Interviewer: The binder covers a mostly helical surface on a MerR family DNA-binding transcriptional regulator from Aurantimonadaceae, including a hydrophobic stretch bordered by glutamates and a patch where arginines surround a phenylalanine.

The target sequence is: MPEQQTFSIKDLEKEFGLTPRTLRFYEERGLLHPDRRGPTRVYSVKDRERLKLITRFKSLGFPLVEVKQIVDLYEAPRDRRKNLRGLKTRLGEQREILLEQCRELEEMLRLMDETLAEVNGELQEVTGLGPSTDI

The starting design, a 63-residue minibinder, is: LREKLERFFTLLIAFHDKNFERQHAGDGEDDDEDKDYYAEELEKHENLIRSIRSSKAEILSLV

Structure prediction before any mutation:
């Protein structure tokens, strides 16, 4: 038998922080292809590599359906130029989404700064340091 | 002060809701496998939102 390393579901839970339900779901969606040893799932090195890709693109904000498309491209490249161009376009779109999220976080920070200024003013009133913030 | 805090929490909740909806676009298109996965992710999201609403209530009680 080949000396390939295999992984249990608990090995993958620990490494990737995923639940067994999520790993089963990935299998059902064709993202993972574990073998069976009796009732027990046995994951291959290739399954572990697929999980690395899944985790990376999920961390970039891709929905799972798009992650599957990307993983499939990595495993069966037919037209490399077309695949790379499609990936480039999709990564660019995701980058714009990340920029929008940055803008939203910046607005929340502005509100926090204004709130802190208001709290500081109230602290000055309570301590009797007074309203010297005016003129 | 209360008004700015309420707006902050409104924006924070909206930020997380948008992120959840975007990350799960197309998920839960009505088969059993999607339902189980989506239910687990939805529960995590609902727990996060519940935690944020609890913090909001606690903080607003201070002002």
């Amino acid at each position: 038998m080949p000396e390939q390393q295999t992984f249990s579901i608990k090995d993958l839970e620990k490494e990737f922080g995923l639940t067994p339900r999520t790993l089963r779901f990935y299998e059902e969606r064709g993202l993972l292809h574990p073998d069976r040893r009796g009732p027990t799932r046995v994951y291959s090195v290739k399954d572990r590599e697929r999980l690395k890709l899944i985790t990376r693109f999920k961390s970039l904000g891709f929905p799972l359906v798009e992650v599957k498309q990307i993983v499939d491209l990595y495993e069966a490249p037919r037209d490399r130029r077309k695949n790379l161009r499609g990936l480039k376009t999709r990564l660019g779109e995701q980058r714009e989404i990340l920029l929008e999220q940055c803008r939203e976080l910046e607005e929340m920070l502005r509100l926090m700064d204004e709130t802190l200024a208001e709290v500081n003013g109230e602290l000055q009133e309570v301590t009797g340091l007074g309203p010297s913030t005016d003129i | 002060l209360r008004e700015k805090l309420e707006r902050f929490f409104t924006l924070l909740i909206a930020f997380h809701d948008k992120n959840f909806e975007r990350q799960h676009a197309g998920d839960g298109e009505d088969d059993d496998e999607d339902k189980d996965y989506y239910a687990e992710e939805l529960e995590k999201h609902e727990n996060l939102i519940r935690s944020i609403r609890s913090s909001k209530a606690e903080i607003l009680s201070l002002v």

How do they fit together?

Designer: The binder's first helix lies along the target from I97 to E118, and its second meets target R21, T22 and F25. All structures and outcomes here are computed, with no laboratory measurement behind them.

Interviewer: The start is our running best. True or false: the mutant with F8W and Y37F binds less tightly.

Designer: False; predicted binding is roughly equal. In the first helix, W8 keeps the contacts with target M108 and M112, adds L111 and hydrogen bonds to the M108 backbone. In the second, F37 keeps target F25 but loses T22. Neither change is carried forward.

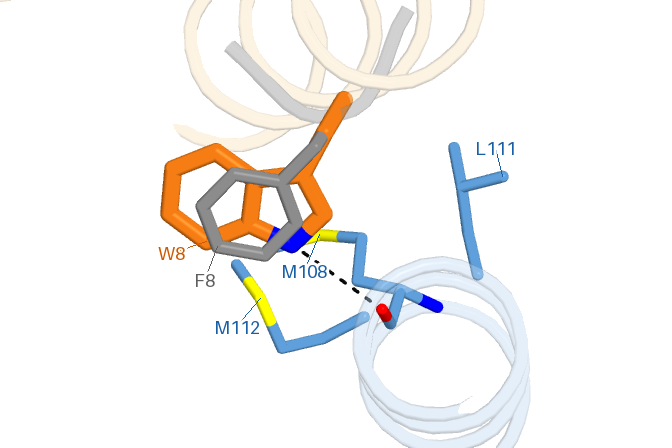
F8W beside target M108, L111 and M112, with the old side chain gray, the new one orange and target residues blue. Throughout, dashed lines are the polar contacts of just the one model drawn; the text counts only contacts that most of the models share.

Interviewer: How would you characterise the impact of D34G on the bound state?

Designer: It is predicted to be stabilised, and this mutant becomes the running best. D34, in the second helix, rests against target F25, whereas glycine only grazes F25 and R29. Elsewhere, binder K18 gains a salt bridge to target E100, binder Q23 a backbone hydrogen bond to target K58, and binder D27 a contact with F25. A like-charge approach between binder E33 and target E28 also disappears. Removing the side chain may let its neighbours settle better.

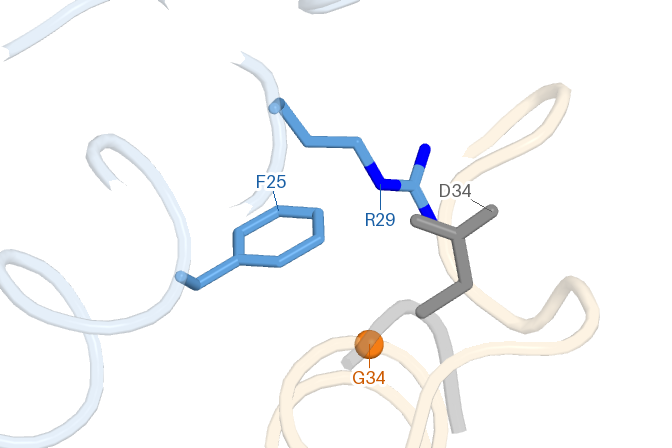
D34G with target F25 and R29.

Interviewer: Would Y37F alone make this binder worse or better?

Designer: Neither, in the model. Both rings lie against target T22 and F25, so the hydroxyl seems dispensable, although binder Q23 loses a hydrogen bond to the backbone of target G61. The running best keeps tyrosine.

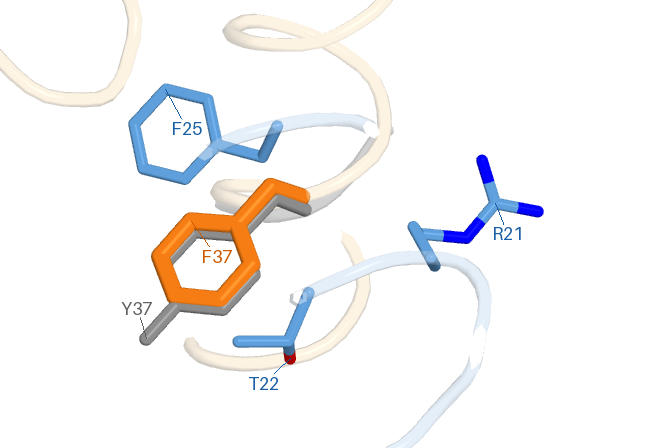
Y37F with target R21, T22 and F25.

Interviewer: Does the F15R mutant bind more tightly or more loosely than the running best?

Designer: More loosely, by prediction, so F15 stays. From the first helix, its ring spans target Q101, E104, L105 and M108, while arginine retains only L105. A flexible, charged side chain probably cannot cover this patch as a broad hydrophobic ring does.

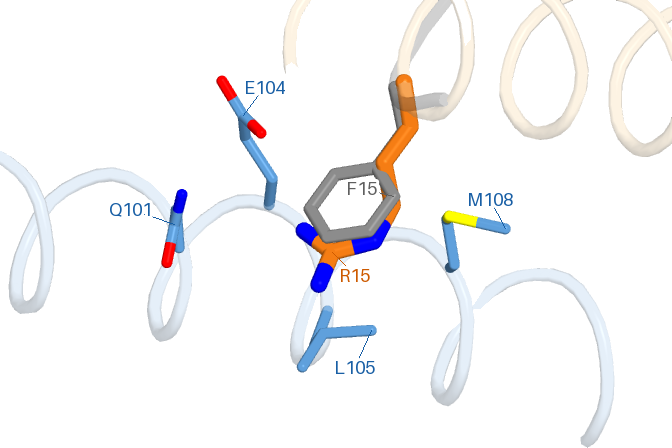
F15R with target Q101, E104, L105 and M108.

Interviewer: Is the effect of L11M on affinity positive, negative or null?

Designer: Null, as computed. Leucine and methionine both sit against target E107 and M108 from the first helix, consistent with their similar size and hydrophobic character. L11 remains.

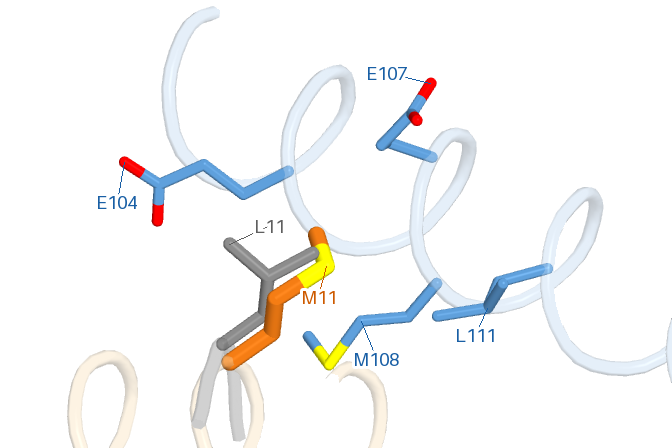
L11M with target E104, E107, M108 and L111.

Interviewer: True or false: F15L with R22E binds less tightly than the running best.

Designer: True, far less tightly in the prediction, and both are dropped. Of the ring's target partners, leucine holds only L105. Further along that helix, R22 leans on target I97, but glutamate merely brushes P63, I97 and Q101. Binder K18 also loses its bridge to target E100. Both positions give up packing, so the blame cannot be assigned to just one.

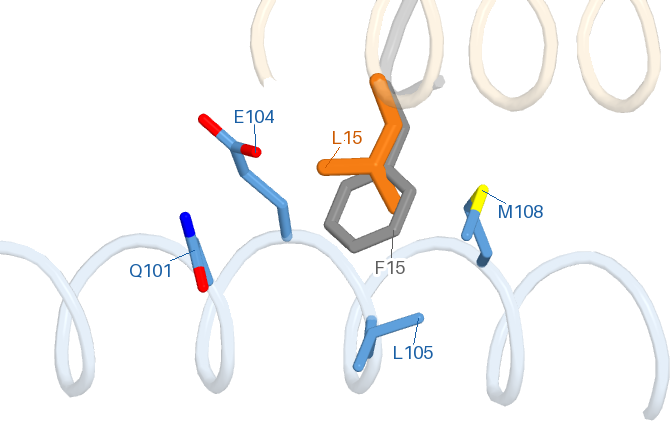
F15L with target Q101, E104, L105 and M108.

Interviewer: What does Y37W do to the bound state?

Designer: The modelled complex is destabilised, so tyrosine stays. Tryptophan keeps target T22 and F25, reaches R21 and hydrogen bonds to T22, while binder G34 gains a backbone hydrogen bond to target E28. However, the links from binder K18 to target E100 and from binder Q23 to target K58 are lost. The larger ring may fit locally at a cost elsewhere.

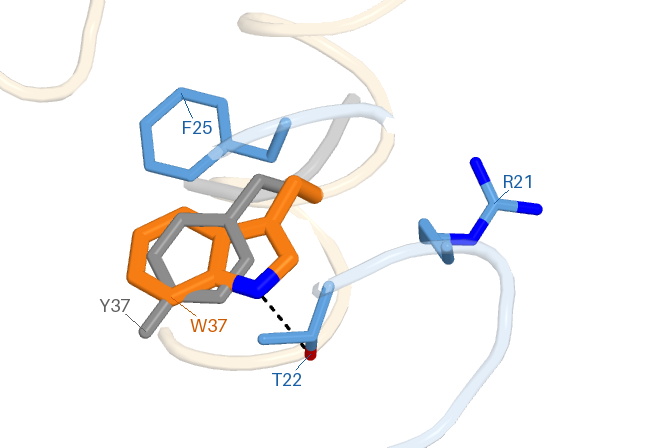
Y37W with target R21, T22 and F25.

Interviewer: Hypothetically, would D31Y make binding worse or better?

Designer: Neither is predicted, and it is not kept. D31, in the binder's loop, forms a salt bridge with target R29 but also touches the like-charged E28. Tyrosine finds no lasting partner, so an attraction and a repulsion go together and may cancel. Binder E33 and G34 gain contacts, while L1 and K18 lose some.

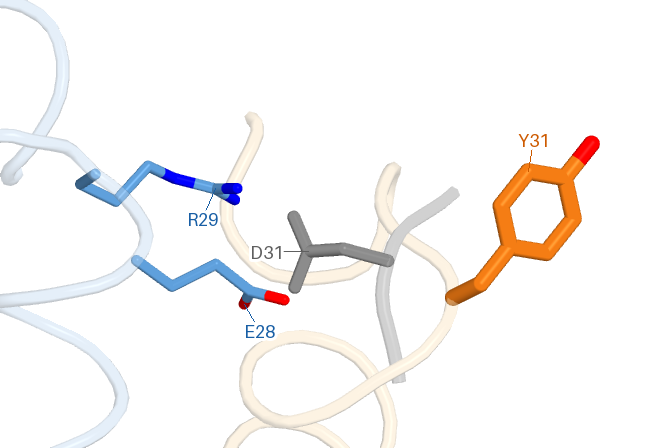
D31Y with target E28 and R29.

Interviewer: Does F15D with E40D bind more tightly or more loosely?

Designer: More loosely, the model suggests, so neither is adopted. D15 retains packing only with target M108 and puts a negative charge near E104. In the second helix, D40 preserves the packing and salt bridge that E40 makes with target R21. Binder Q23 also loses its hydrogen bond to target G61. Position 15 is the likelier cause, though this pair does not isolate it.

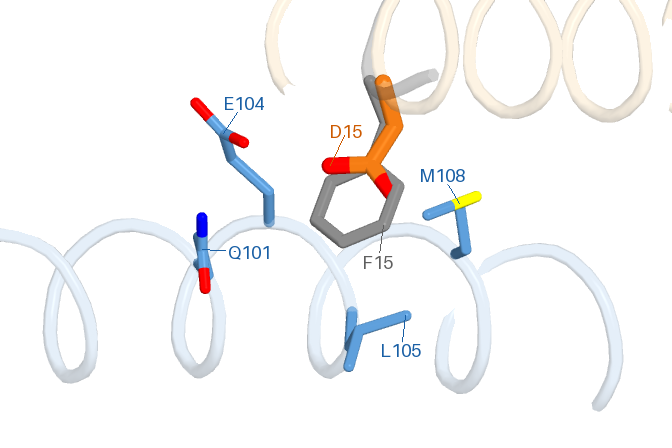
F15D with target Q101, E104, L105 and M108.

Interviewer: Is the effect of R7W with Y37I positive, negative or null?

Designer: Negative for predicted affinity, leaving the running best unchanged. Position 7, in the first helix, touches target L111 either way. I37 keeps target F25 but trades T22 for R21. Binder E33 replaces D27 against target F25, and binder L1 stops resting on target E118. Losing the aromatic ring at 37 may matter, but R7W could contribute too.

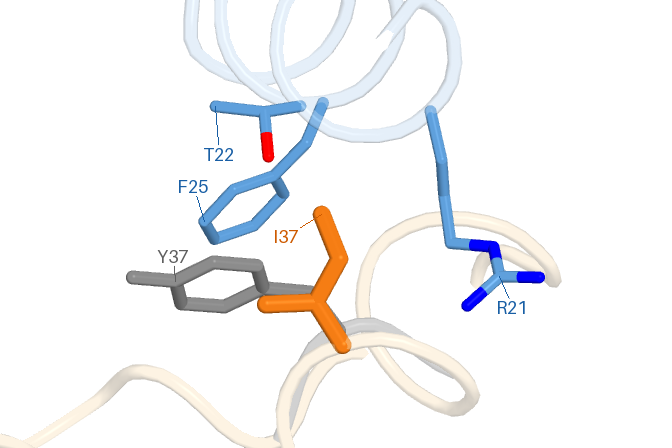
Y37I with target R21, T22 and F25.

Interviewer: True or false: the L1M mutant binds less tightly than the running best.

Designer: False; it is predicted to bind more tightly, and L1M joins D34G in the running best. At the binder's N-terminus, methionine keeps leucine's contacts with target E118 and V119, including the backbone hydrogen bond to E118, and also reaches T115. That longer hydrophobic reach plausibly explains the gain, which comes despite binder K18 losing its bridge to target E100.

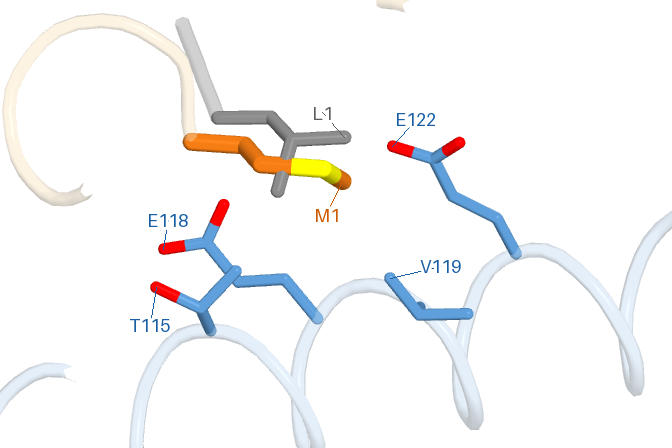
L1M with target T115, E118, V119 and E122.

Interviewer: How do M1R and F8W together affect the bound state?

Designer: They destabilise it in the model, and both are set aside. Arginine gives up methionine's hold on target T115, E118 and V119, only skimming E118 despite its opposite charge. W8 covers target M108, L111 and M112 as F8 does, adding a hydrogen bond to the M108 backbone. Since F8W is tolerated alongside Y37F, suspicion falls on M1R, without proof.

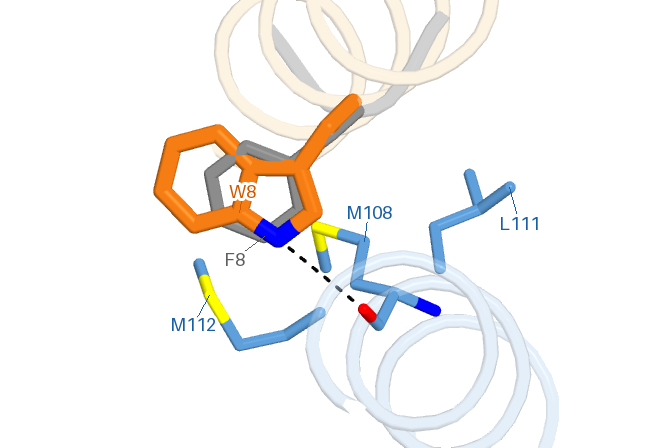
F8W with target M108, L111 and M112.

Interviewer: Would Y37K make the binder worse or better?

Designer: Worse, by prediction, so Y37 stays. Lysine touches target F25 and hydrogen bonds to T22, but loses the ring's packing against T22. Binder Q23 loses contacts with target K58 and G61, and binder D36 its salt bridge to target R21. As with tryptophan, a new hydrogen bond seems no substitute for a ring of suitable size.

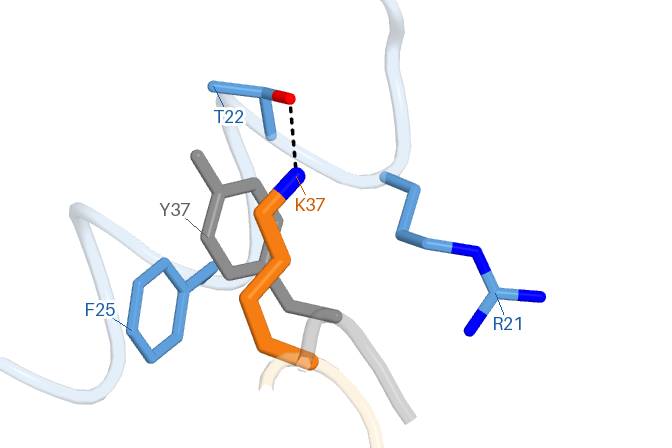
Y37K with target R21, T22 and F25.

Interviewer: Does K4E with D36A bind more tightly or more loosely?

Designer: More tightly, as computed, and both changes enter the running best. In the first helix, K4 touches target L111 and E114 and forms a salt bridge with E118. E4 keeps L111 but brings its negative charge near both glutamates. In the second helix, A36 replaces a salt bridge to target R21 with simple packing. These contacts do not explain the gain, and neither change can be credited alone.

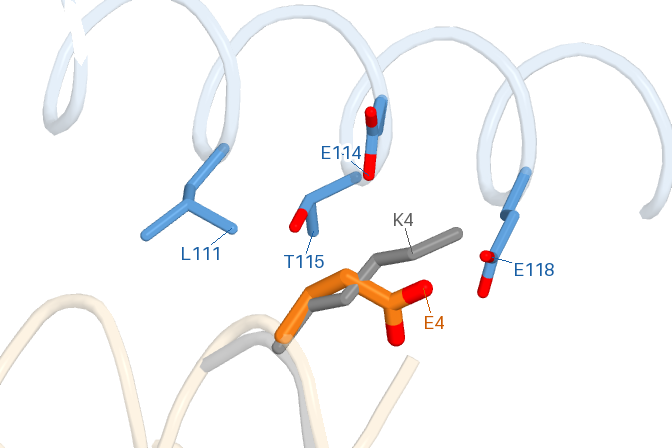
K4E with target L111, E114, T115 and E118.

Interviewer: Is the effect of F8L with F15N positive, negative or null?

Designer: Strongly negative for expected affinity, so both phenylalanines stay. L8 keeps target M108 but loses L111 and M112. N15 hydrogen bonds to target E104 and touches M108, leaving Q101 and L105. Binder E4 also slips off target L111. Shrinking both rings probably strips much of the interface's hydrophobic centre.

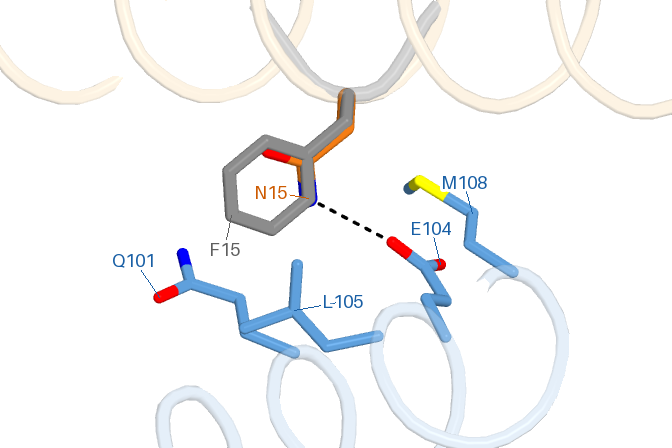
F15N with target Q101, E104, L105 and M108.

Interviewer: True or false: M1H with Y37F binds less tightly than the running best.

Designer: True, according to the prediction, and neither is retained. Histidine adds a hydrogen bond to target E118 but loses T115 and V119. F37 meets target R21, T22 and F25 just as tyrosine does. Because Y37F alone is neutral in an earlier background, the lost methionine packing is the likelier cause.

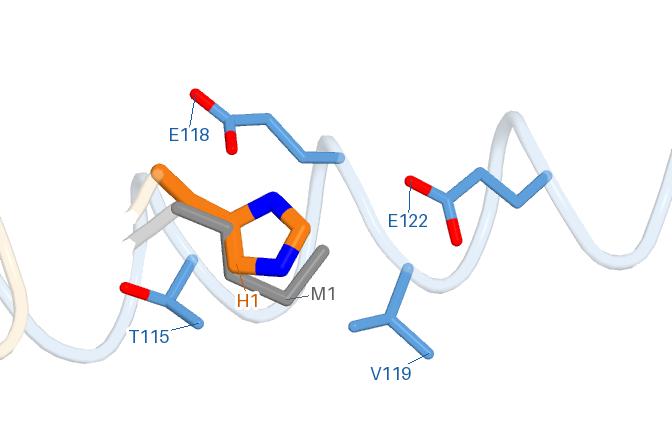
M1H with target T115, E118, V119 and E122.

Interviewer: How would you characterise the impact of L11F on the bound state?

Designer: It is predicted to be greatly destabilised, so leucine stays. Phenylalanine keeps target E107 and M108 and adds L111, and binder E4 no longer sits close to target E114. Nothing in those contacts accounts for the drop. Since methionine is tolerated, the rigid ring may be too bulky for this site.

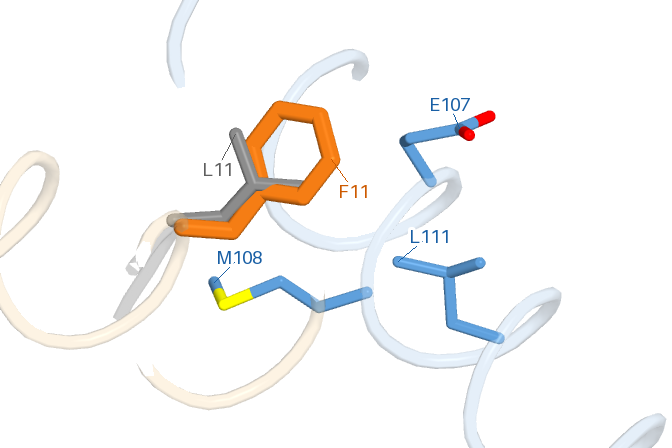
L11F with target E107, M108 and L111.

Interviewer: Which design is best overall?

Designer: The one carrying L1M, K4E, D34G and D36A. Its predicted binding is far better than the start's, and its interface is modelled with confidence.

Its sequence is: MREELERFFTLLIAFHDKNFERQHAGDGEDDDEGKAYYAEELEKHENLIRSIRSSKAEILSLV

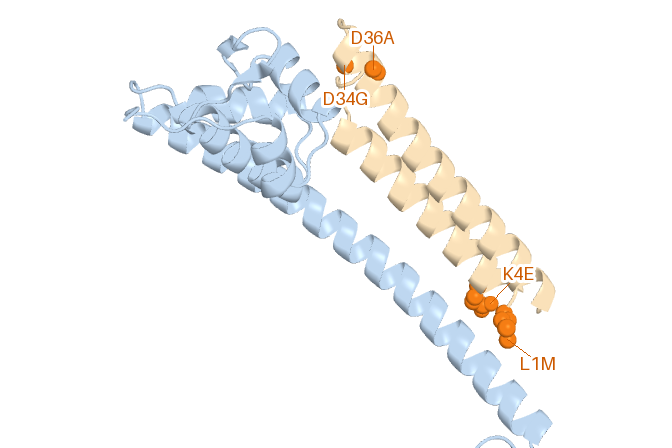
The whole final complex, with the target pale blue, the binder pale orange and side chains that differ from the start as orange spheres.

Interviewer: What does this target want from a binder?

Designer: The predictions favour a well-fitted hydrophobic face along the target helix from Q101 to V119. On the binder, that means methionine at 1, phenylalanine at 15, an aromatic ring at 8, and leucine or methionine at 11, although the evidence at 8 comes only from paired changes. Against target T22 and F25, they favour tyrosine or phenylalanine at binder position 37, with glycine nearby at 34. Binder E4 and A36 are favoured as a pair, for unclear reasons.

They argue against smaller or charged replacements at 15, phenylalanine at 11, tryptophan or lysine at 37, and probably arginine or histidine at 1. At these positions, they favour preserving shape and hydrophobic coverage over adding a hydrogen bond or extra bulk.